The target was a bacterial DUF4258 domain-containing protein.

Target sequence: MPRRTLERIRAAIRKGSYDMTVHAVEEMAEDELDMTDVEISIQSGRIMKTEKGDPRGARQTIHGTGADRTTHVGTVGRFTGTGRYLIVTVYKVTDA

Starting minibinder sequence: ETLERARRDYRALARLFPGGYGYPEELLEAAPVDPAEKAEALAEARRRRPIYRALSPEEREAYPVRLTPEERRRLARLQREFLRRVRRARAQ

Predicted complex (target, then binder):
């Protein structure tokens, strides 16, 4: 079930059919992550949570690792009406 | 170069490209990147800044920053250079 959704998200990332919100870009910079870290975290990660309450679309929380393979990176995203994946939150996953 | 300065410059770059808003241009002038890439990033930031400055807090959480594949590759190069400088400063 989540495997099909995750594969769709990963395909969107590979094709460049994704965007980040202004907020997500600011969070990425604050945590000293770059776009490569974000992309790798989705390709290496798994869906931790799906939230269905937003009328704009289900939000997927994905945790993976960054480019260094040791930093844990989290993202929250959703598909938009155009079919593009929109990343709305980026953060370092701290241990707990 | 201090760790605080290197980190601030990275945050400034990330906000400038892809389409910074509200970022003081003097901080970008100090950015340790290739002058041609800096000029392009600055020009793009100036075009996009009024749009992004007009966003409400709610809109900022929903408004996409759209990049062409070329812009995405250019941003990735700049980010790696700035992060290299942060790592160098942190190691001192």
């Amino acid at each position: 079930m989540p495997r099909r959704t995750l594969e769709r998200i990963r395909a969107a990332i590979r094709k460049g059919s994704y965007d980040m919100t202004v907020h997500a870009v600011e969070e990425m910079a604050e945590d000293e992550l770059d776009m490569t870290d974000v992309e790798i975290s989705i390709q290496s990660g798994r869906i931790m949570k799906t939230e269905k309450g937003d009328p704009r679309g289900a939000r997927q929380t994905i945790h993976g690792t960054g480019a260094d393979r040791t930093t844990h990176v989290g993202t929250v995203g959703r598909f938009t009406g155009t079919g593009r994946y929109l990343i709305v939150t980026v953060y370092k996953v701290t241990d707990a | 170069e201090t760790l605080e300065r290197a980190r601030r410059d990275y945050r400034a770059l990330a906000r400038l490209f892809p389409g910074g808003y509200g970022y003081p241009e003097e901080l970008l002038e100090a950015a340790p990147v290739d002058p041609a890439e800096k000029a392009e990033a600055l020009a793009e930031a100036r075009r996009r800044r009024p749009i992004y400055r007009a966003l409400s807090p709610e809109e900022r959480e929903a408004y996409p920053v759209r990049l062409t594949p070329e812009e995405r590759r250019r941003l990735a190069r700049l980010q790696r250079e700035f992060l290299r400088r942060v790592r160098r400063a942190r190691a001192q």

Nothing was measured in the laboratory: all structures and effects on binding are computed predictions.

The first mutant, R60Q+R72V, was made from the starting design, which served as the reference until a mutant bettered it. Binder Arg60 had touched target Val22, formed a backbone hydrogen bond with His23 and paired with Glu26. Binder Arg72 had rested against target Tyr18 and Met35 and hydrogen-bonded to the Tyr18 backbone. The modelled interface deteriorated sharply. No reliable binding arrangement emerged, and the loss could have come from either arginine or both.

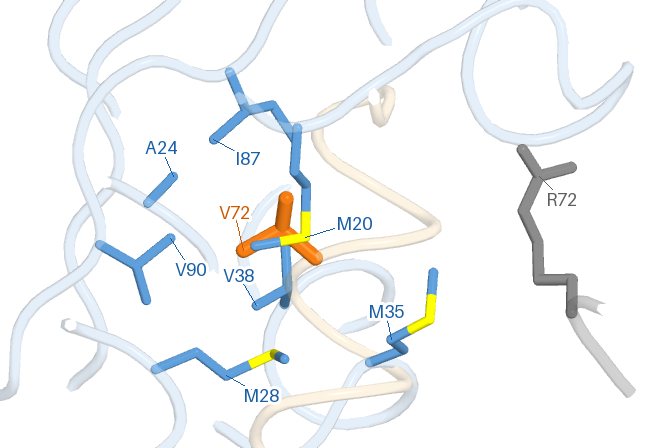
R72V overlaid on the reference pose near target Met20, Met28 and Met35, with the old side chain gray, the new one orange and target residues blue. Each close-up shows one of several predicted models, with close polar atoms joined by dashes; the text counts only contacts that most of the models share.

P64S replaced a binder loop proline that lay against target Asp19. This mutant was predicted to bind more weakly. Its position on the target was uncertain, but serine is more flexible than proline and may have loosened the loop in which binder Tyr63 and Val65 made backbone hydrogen bonds to the target.

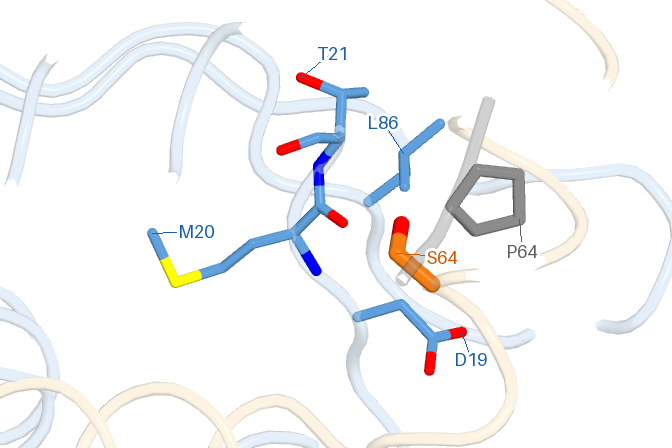
P64S overlaid on the reference pose, with target Asp19, Met20 and Thr21.

In helix 5 of the binder, Q79H altered a glutamine that contacted target Asp34 and hydrogen-bonded to the backbone of Met35. A much weaker binder was expected. The mutant could not be placed with confidence; plausibly, a rigid histidine ring could not reproduce the reach and direction of the glutamine amide.

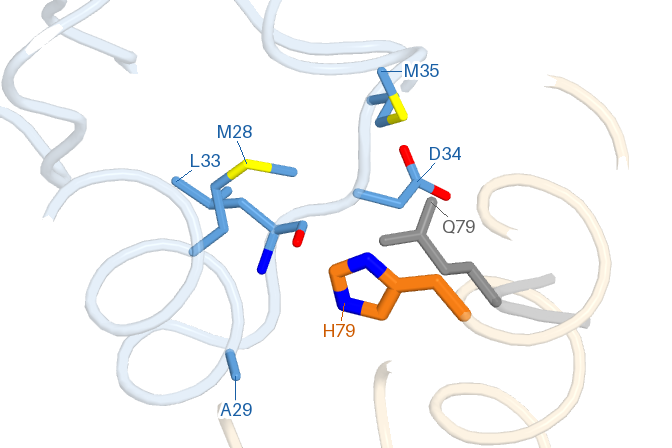
Q79H beside target Leu33, Asp34 and Met35.

R66E+L83M changed binder loop residue Arg66, which formed a salt bridge with target Asp19 while lying near Arg84, and helix 5 residue Leu83, which leaned on target Glu32 and Asp34. Predicted binding was essentially unchanged, and the reference was retained. Glu66 only grazed Asp19, and Met83 kept the Glu32 contact alone. Binder Arg11 and Tyr21 also lost their bonds to target Glu30 and Glu26, respectively. Relief of repulsion from Arg84 may have offset these losses.

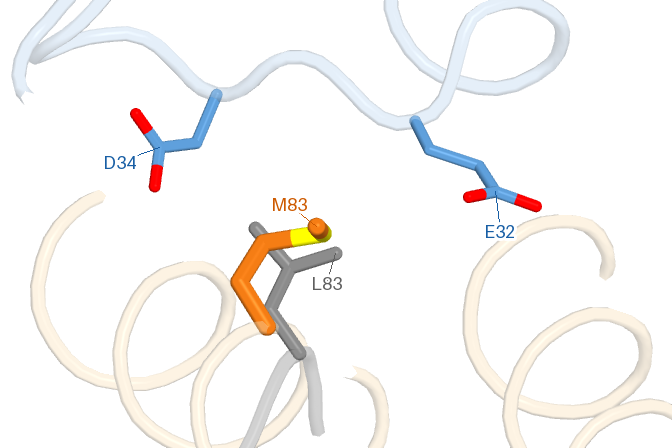
L83M with target Glu32 and Asp34.

Q79N+L83V shortened two side chains on binder helix 5: Gln79, which reached target Asp34 and the Met35 backbone, and Leu83, which met target Glu32 and Asp34. The mutant was predicted to bind far more weakly. Its contacts could not be assigned. Both swaps preserved chemical character, suggesting that length mattered at one or both positions.

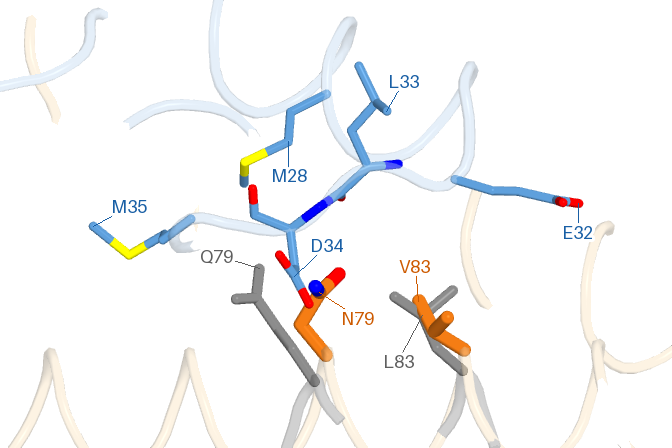
Q79N+L83V overlaid on the reference pose, near target Glu32, Asp34 and Met35.

In Y10H+R66N, the helix 1 tyrosine being replaced had contacted target Glu32 and hydrogen-bonded to the Leu33 backbone, while binder Arg66 had paired with target Asp19. The modelled interface deteriorated, leaving no well-defined complex. Since position 66 had tolerated a charge reversal alongside L83M, the shorter reach of His10 was a plausible cause, although it was not isolated.

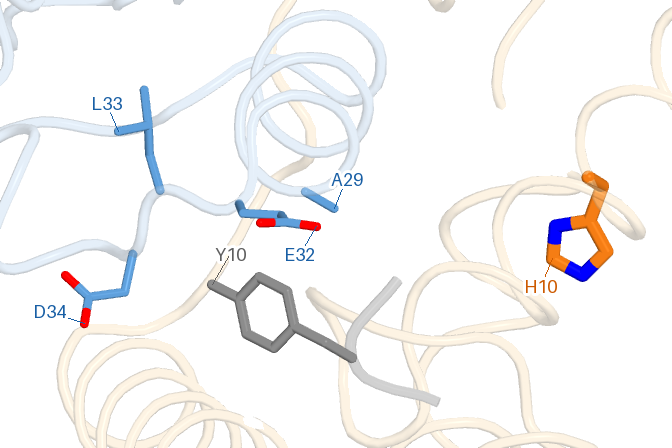
Y10H overlaid on the reference pose, with target Ala29, Glu32 and Leu33.

V65A+Q79Y trimmed a binder loop valine, which touched target Val22 and Val25 and shared a backbone hydrogen bond with Met20, and enlarged the glutamine that bonded to the target Met35 backbone. Predicted binding fell steeply. No dependable geometry was obtained. Alanine may have left a hydrophobic gap, tyrosine may have been too bulky, or both.

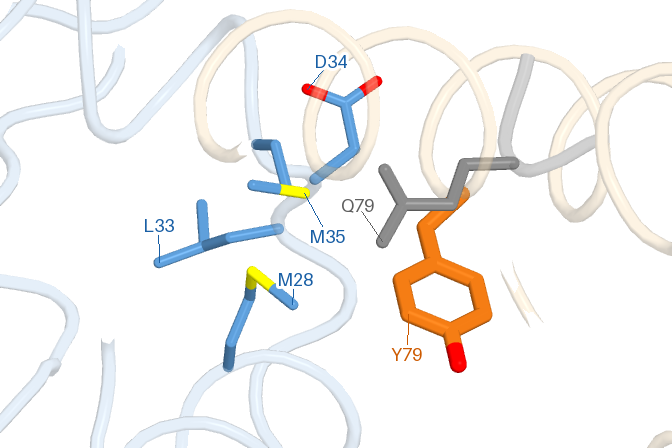
Q79Y overlaid on the reference pose, near target Met28, Asp34 and Met35.

R90A removed an arginine near the end of binder helix 5 that formed a salt bridge with target Glu32. The mutant was expected to bind about as well as the reference and was not adopted. Ala90 made no persistent contact. The bridge appeared dispensable, perhaps because binder Arg7 also paired with Glu32.

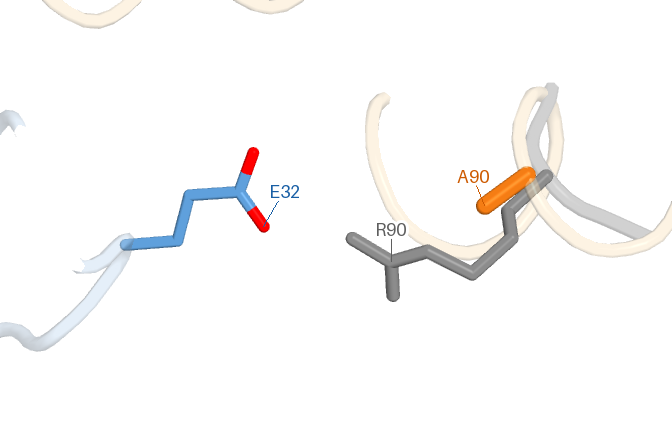
R90A and target Glu32.

R72E reversed the charge of binder Arg72, which lay against target Tyr18 and Met35, bonded to the Tyr18 backbone and sat close to the positively charged Arg84. The result was a far weaker predicted binder, with no settled placement on the target. Any attraction to Arg84 was apparently outweighed, probably because glutamate is shorter and cannot donate a hydrogen bond to a backbone carbonyl.

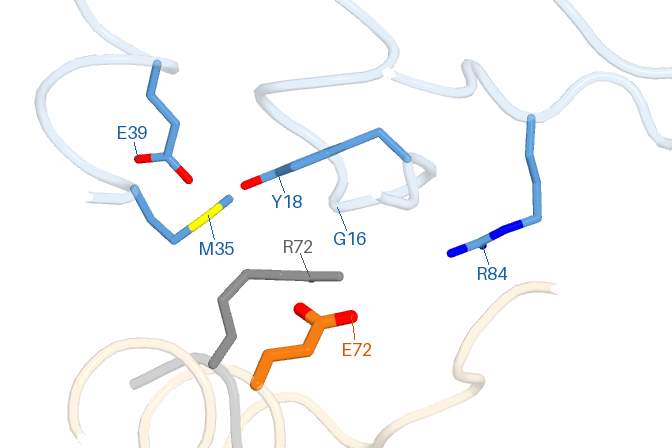
R72E among target Tyr18, Met35, Glu39 and Arg84.

A62D introduced a charge in binder helix 4, where alanine had only brushed target Thr21, Arg56 and Leu86. The modelled interface improved, and this mutant became the reference. Asp62 formed salt bridges with target Arg56 and Arg78. The gain most likely came from placing a carboxylate at a basic patch that the alanine methyl could not engage.

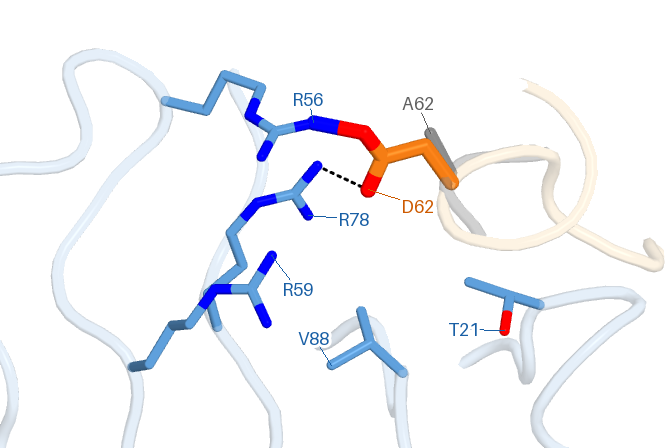
A62D with target Thr21, Arg56, Arg59 and Arg78.

L67K+Q79N, built on the A62D background, replaced a binder loop leucine that rested on target Met35 and the glutamine that bonded to the same residue's backbone. Much weaker binding was predicted, and the new contacts were indeterminate. A charged lysine may have suited the methionine surface poorly. However, every mutant altering Gln79 had fared badly, so the shortened amide was also suspect.

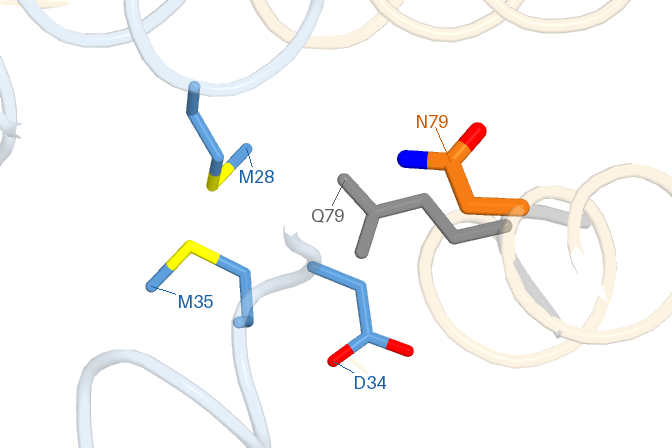
Q79N near target Met28, Asp34 and Met35.

P18A+E61Q exchanged a proline in binder helix 1, which had no lasting target contact, and a glutamate in helix 4, which touched target His23. The mutant was predicted to bind far more tightly, and both swaps entered the reference. Ala18 now sat against target Val25, whereas Gln61 merely skimmed Thr21. Binder Tyr23 took over from Tyr21 in hydrogen-bonding to target Glu26, and binder Tyr52 lost contact with target Val22. Removing a proline may have let helix 1 and the following loop settle more favorably, but the swaps were not tested separately.

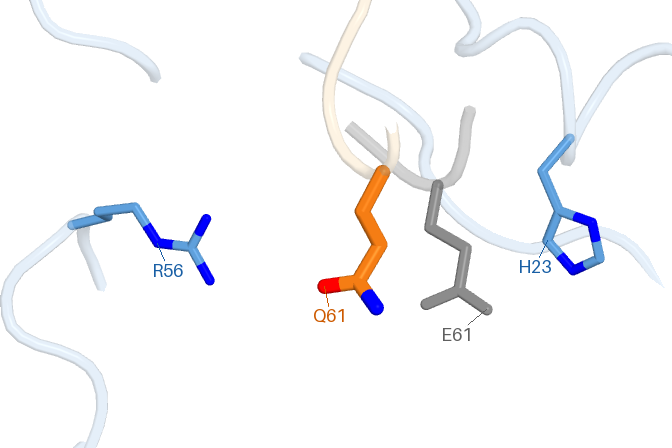
E61Q with target His23 and Arg56.

A14L+Q61E enlarged a binder helix 1 alanine that lay just within reach of target Val25 and Ala29, and restored glutamate where Gln61 grazed target Thr21. The modelled interface was about as good as before, so the reference stood. Leu14 pressed against target Val25, Met28 and Ala29. Glu61 lightly touched target Thr21 and Arg56, and binder Asp62 gained packing against Arg56. Either the added contacts were worth little or the swaps had opposing effects.

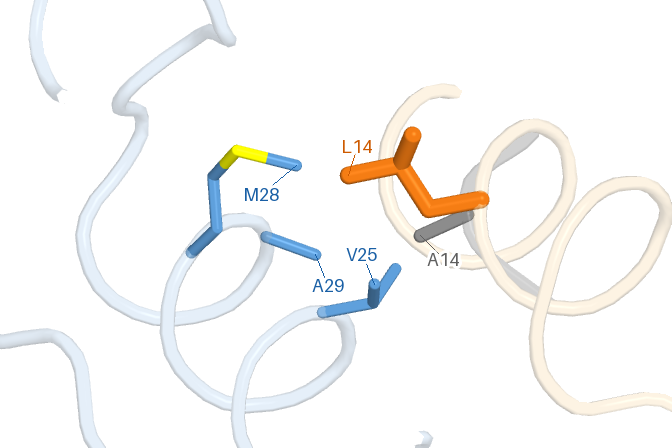
A14L beside target Val25, Met28 and Ala29.

Y10L+R90N replaced binder Tyr10, which contacted target Ala29 and Glu32 and bonded to the Leu33 backbone, and binder Arg90, a salt-bridge partner of Glu32. This was expected to be a much weaker binder. Leu10 retained the packing but not the hydrogen bond, and Asn90 had no stable partner. Given that R90A had been neutral on an earlier background, loss of the tyrosine and its hydroxyl was the likelier explanation.

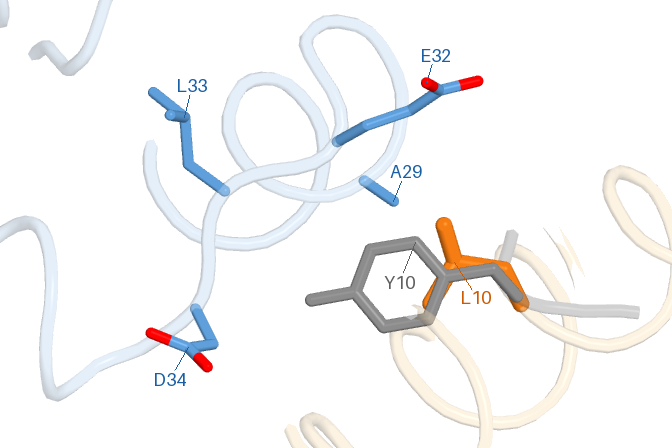
Y10L with target Ala29, Glu32 and Leu33.

A18H+L83R placed larger, polar side chains at binder Ala18, which touched target Val25, and binder Leu83, which lay across target Glu32 and Asp34. The modelled interface deteriorated severely, and no trustworthy arrangement was found. Histidine may have crowded Val25, or arginine may have fitted poorly despite its acidic neighbors; their contributions could not be separated.

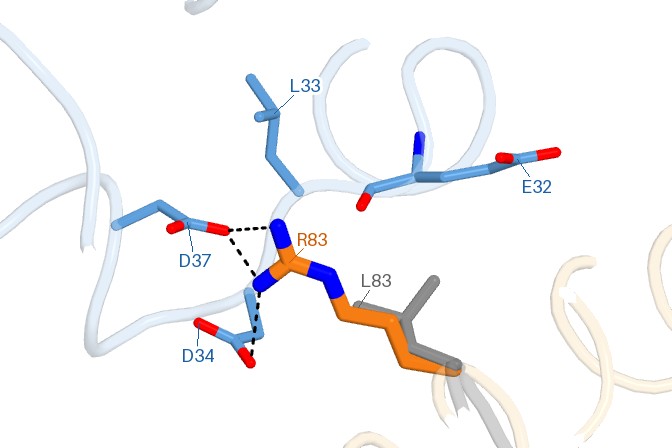
L83R near target Glu32, Asp34 and Asp37.

L75I+L83F reshaped two leucines of binder helix 5, the first in marginal contact with target Met35 and the second against target Glu32 and Asp34. Binding was predicted to be far weaker. Ile75 remained at the fringe of Met35, while Phe83 met Glu32 and Leu33 and left Asp34. Elsewhere, binder Tyr10, Tyr21 and Tyr23 lost contacts with target Ala29, Val22 and Glu26, respectively, although binder Tyr52 and Arg60 regained contacts around target Val22 and His23. Such scattered changes suggested that the new shapes had shifted how the binder sat.

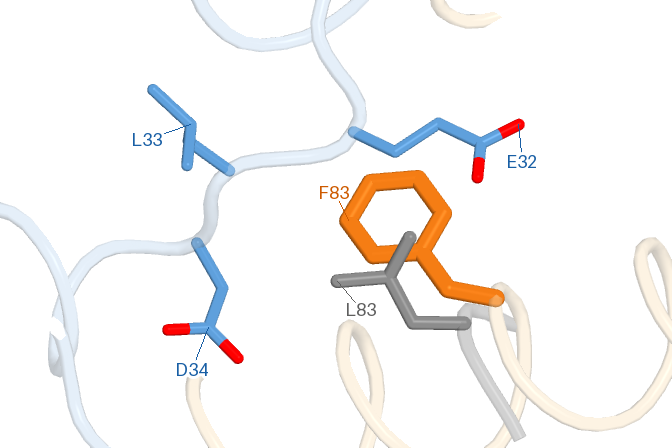
L83F with target Glu32, Leu33 and Asp34.

Q61E+A76I changed binder Gln61, in glancing contact with target Thr21, and binder Ala76, a helix 5 residue with no consistent target contact. The mutant was predicted to bind more tightly and became the reference. Ile76 reached target Met35, Glu61 still only brushed Thr21, and binder Asp62 again gained packing against target Arg56. Extra hydrophobic cover for Met35 and an extra negative charge near the basic patch were both plausible contributors.

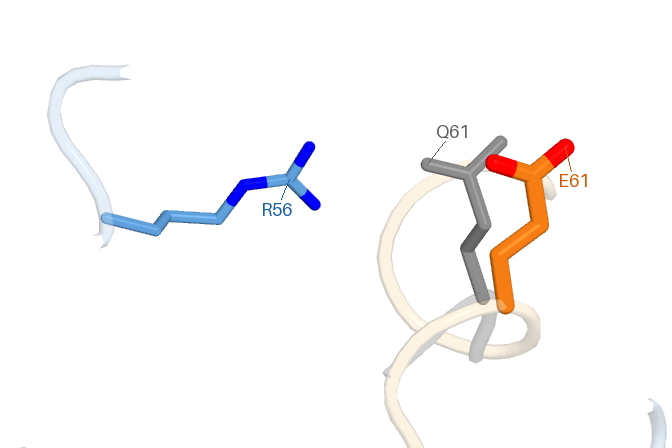
Q61E and target Arg56.

A14L was then made alone on this reference, where binder Ala14 made only faint contact with target Val25 and Ala29. A weaker binder was expected, and the swap was dropped. Leu14 packed against both residues, but the backbone hydrogen bond between binder Tyr63 and target Val22 disappeared. The extra bulk may have propped the partners apart, a cost that Q61E could have masked in the earlier double mutant.

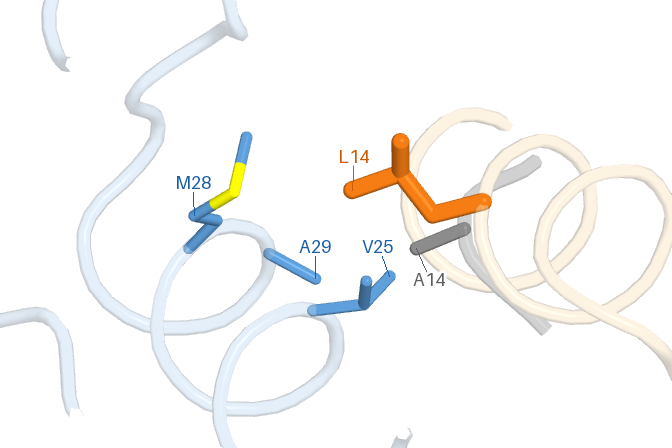
A14L with target Val25, Met28 and Ala29.

The best design overall was the reference produced by Q61E+A76I. It differed from the start by P18A+A62D+A76I, since position 61 had returned to glutamate. Its interface was modelled with confidence, and it was predicted to bind far more tightly than the starting design.

Final sequence: ETLERARRDYRALARLFAGGYGYPEELLEAAPVDPAEKAEALAEARRRRPIYRALSPEEREDYPVRLTPEERRRLIRLQREFLRRVRRARAQ

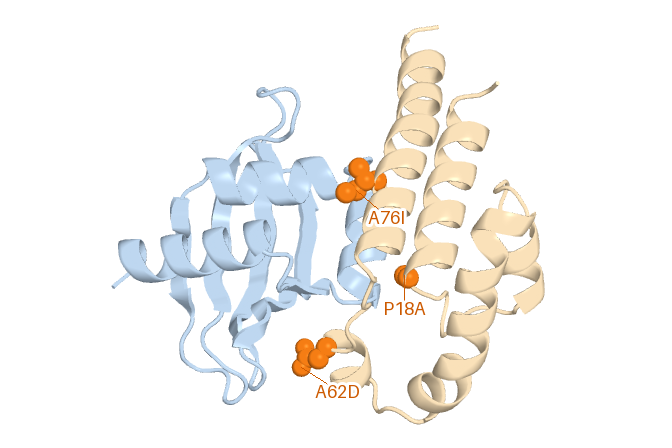
The whole final complex, with the target pale blue, the binder pale orange and the side chains of P18A+A62D+A76I as orange spheres.

Taken together, the predictions favored a binder whose side chains were long enough to donate hydrogen bonds to the target: Gln79 to the backbone of target Met35, Arg72 to target Tyr18 and, on less direct evidence, Tyr10 to the backbone of target Leu33. They also favored keeping binder Pro64 in the loop whose Tyr63 and Val65 paired with the backbone of target Val22 and Met20. The clearest addition was aspartate at binder position 62, facing target Arg56 and Arg78. A small, helix-compatible alanine at position 18 against target Val25 and a hydrophobic isoleucine at position 76 against target Met35 accompanied further predicted gains, though each arrived with a second swap.

The predictions argued against replacing those hydrogen-bond donors or enlarging binder Ala14. Leucine was the safest choice at binder position 83, where methionine was tolerated in one combination, but valine, arginine and phenylalanine appeared only in double mutants expected to bind much more weakly. Binder Arg90, and perhaps Arg66, offered more freedom. Neither added packing nor a seemingly complementary charge was reliably rewarded when it came at the expense of an existing hydrogen bond to the target backbone.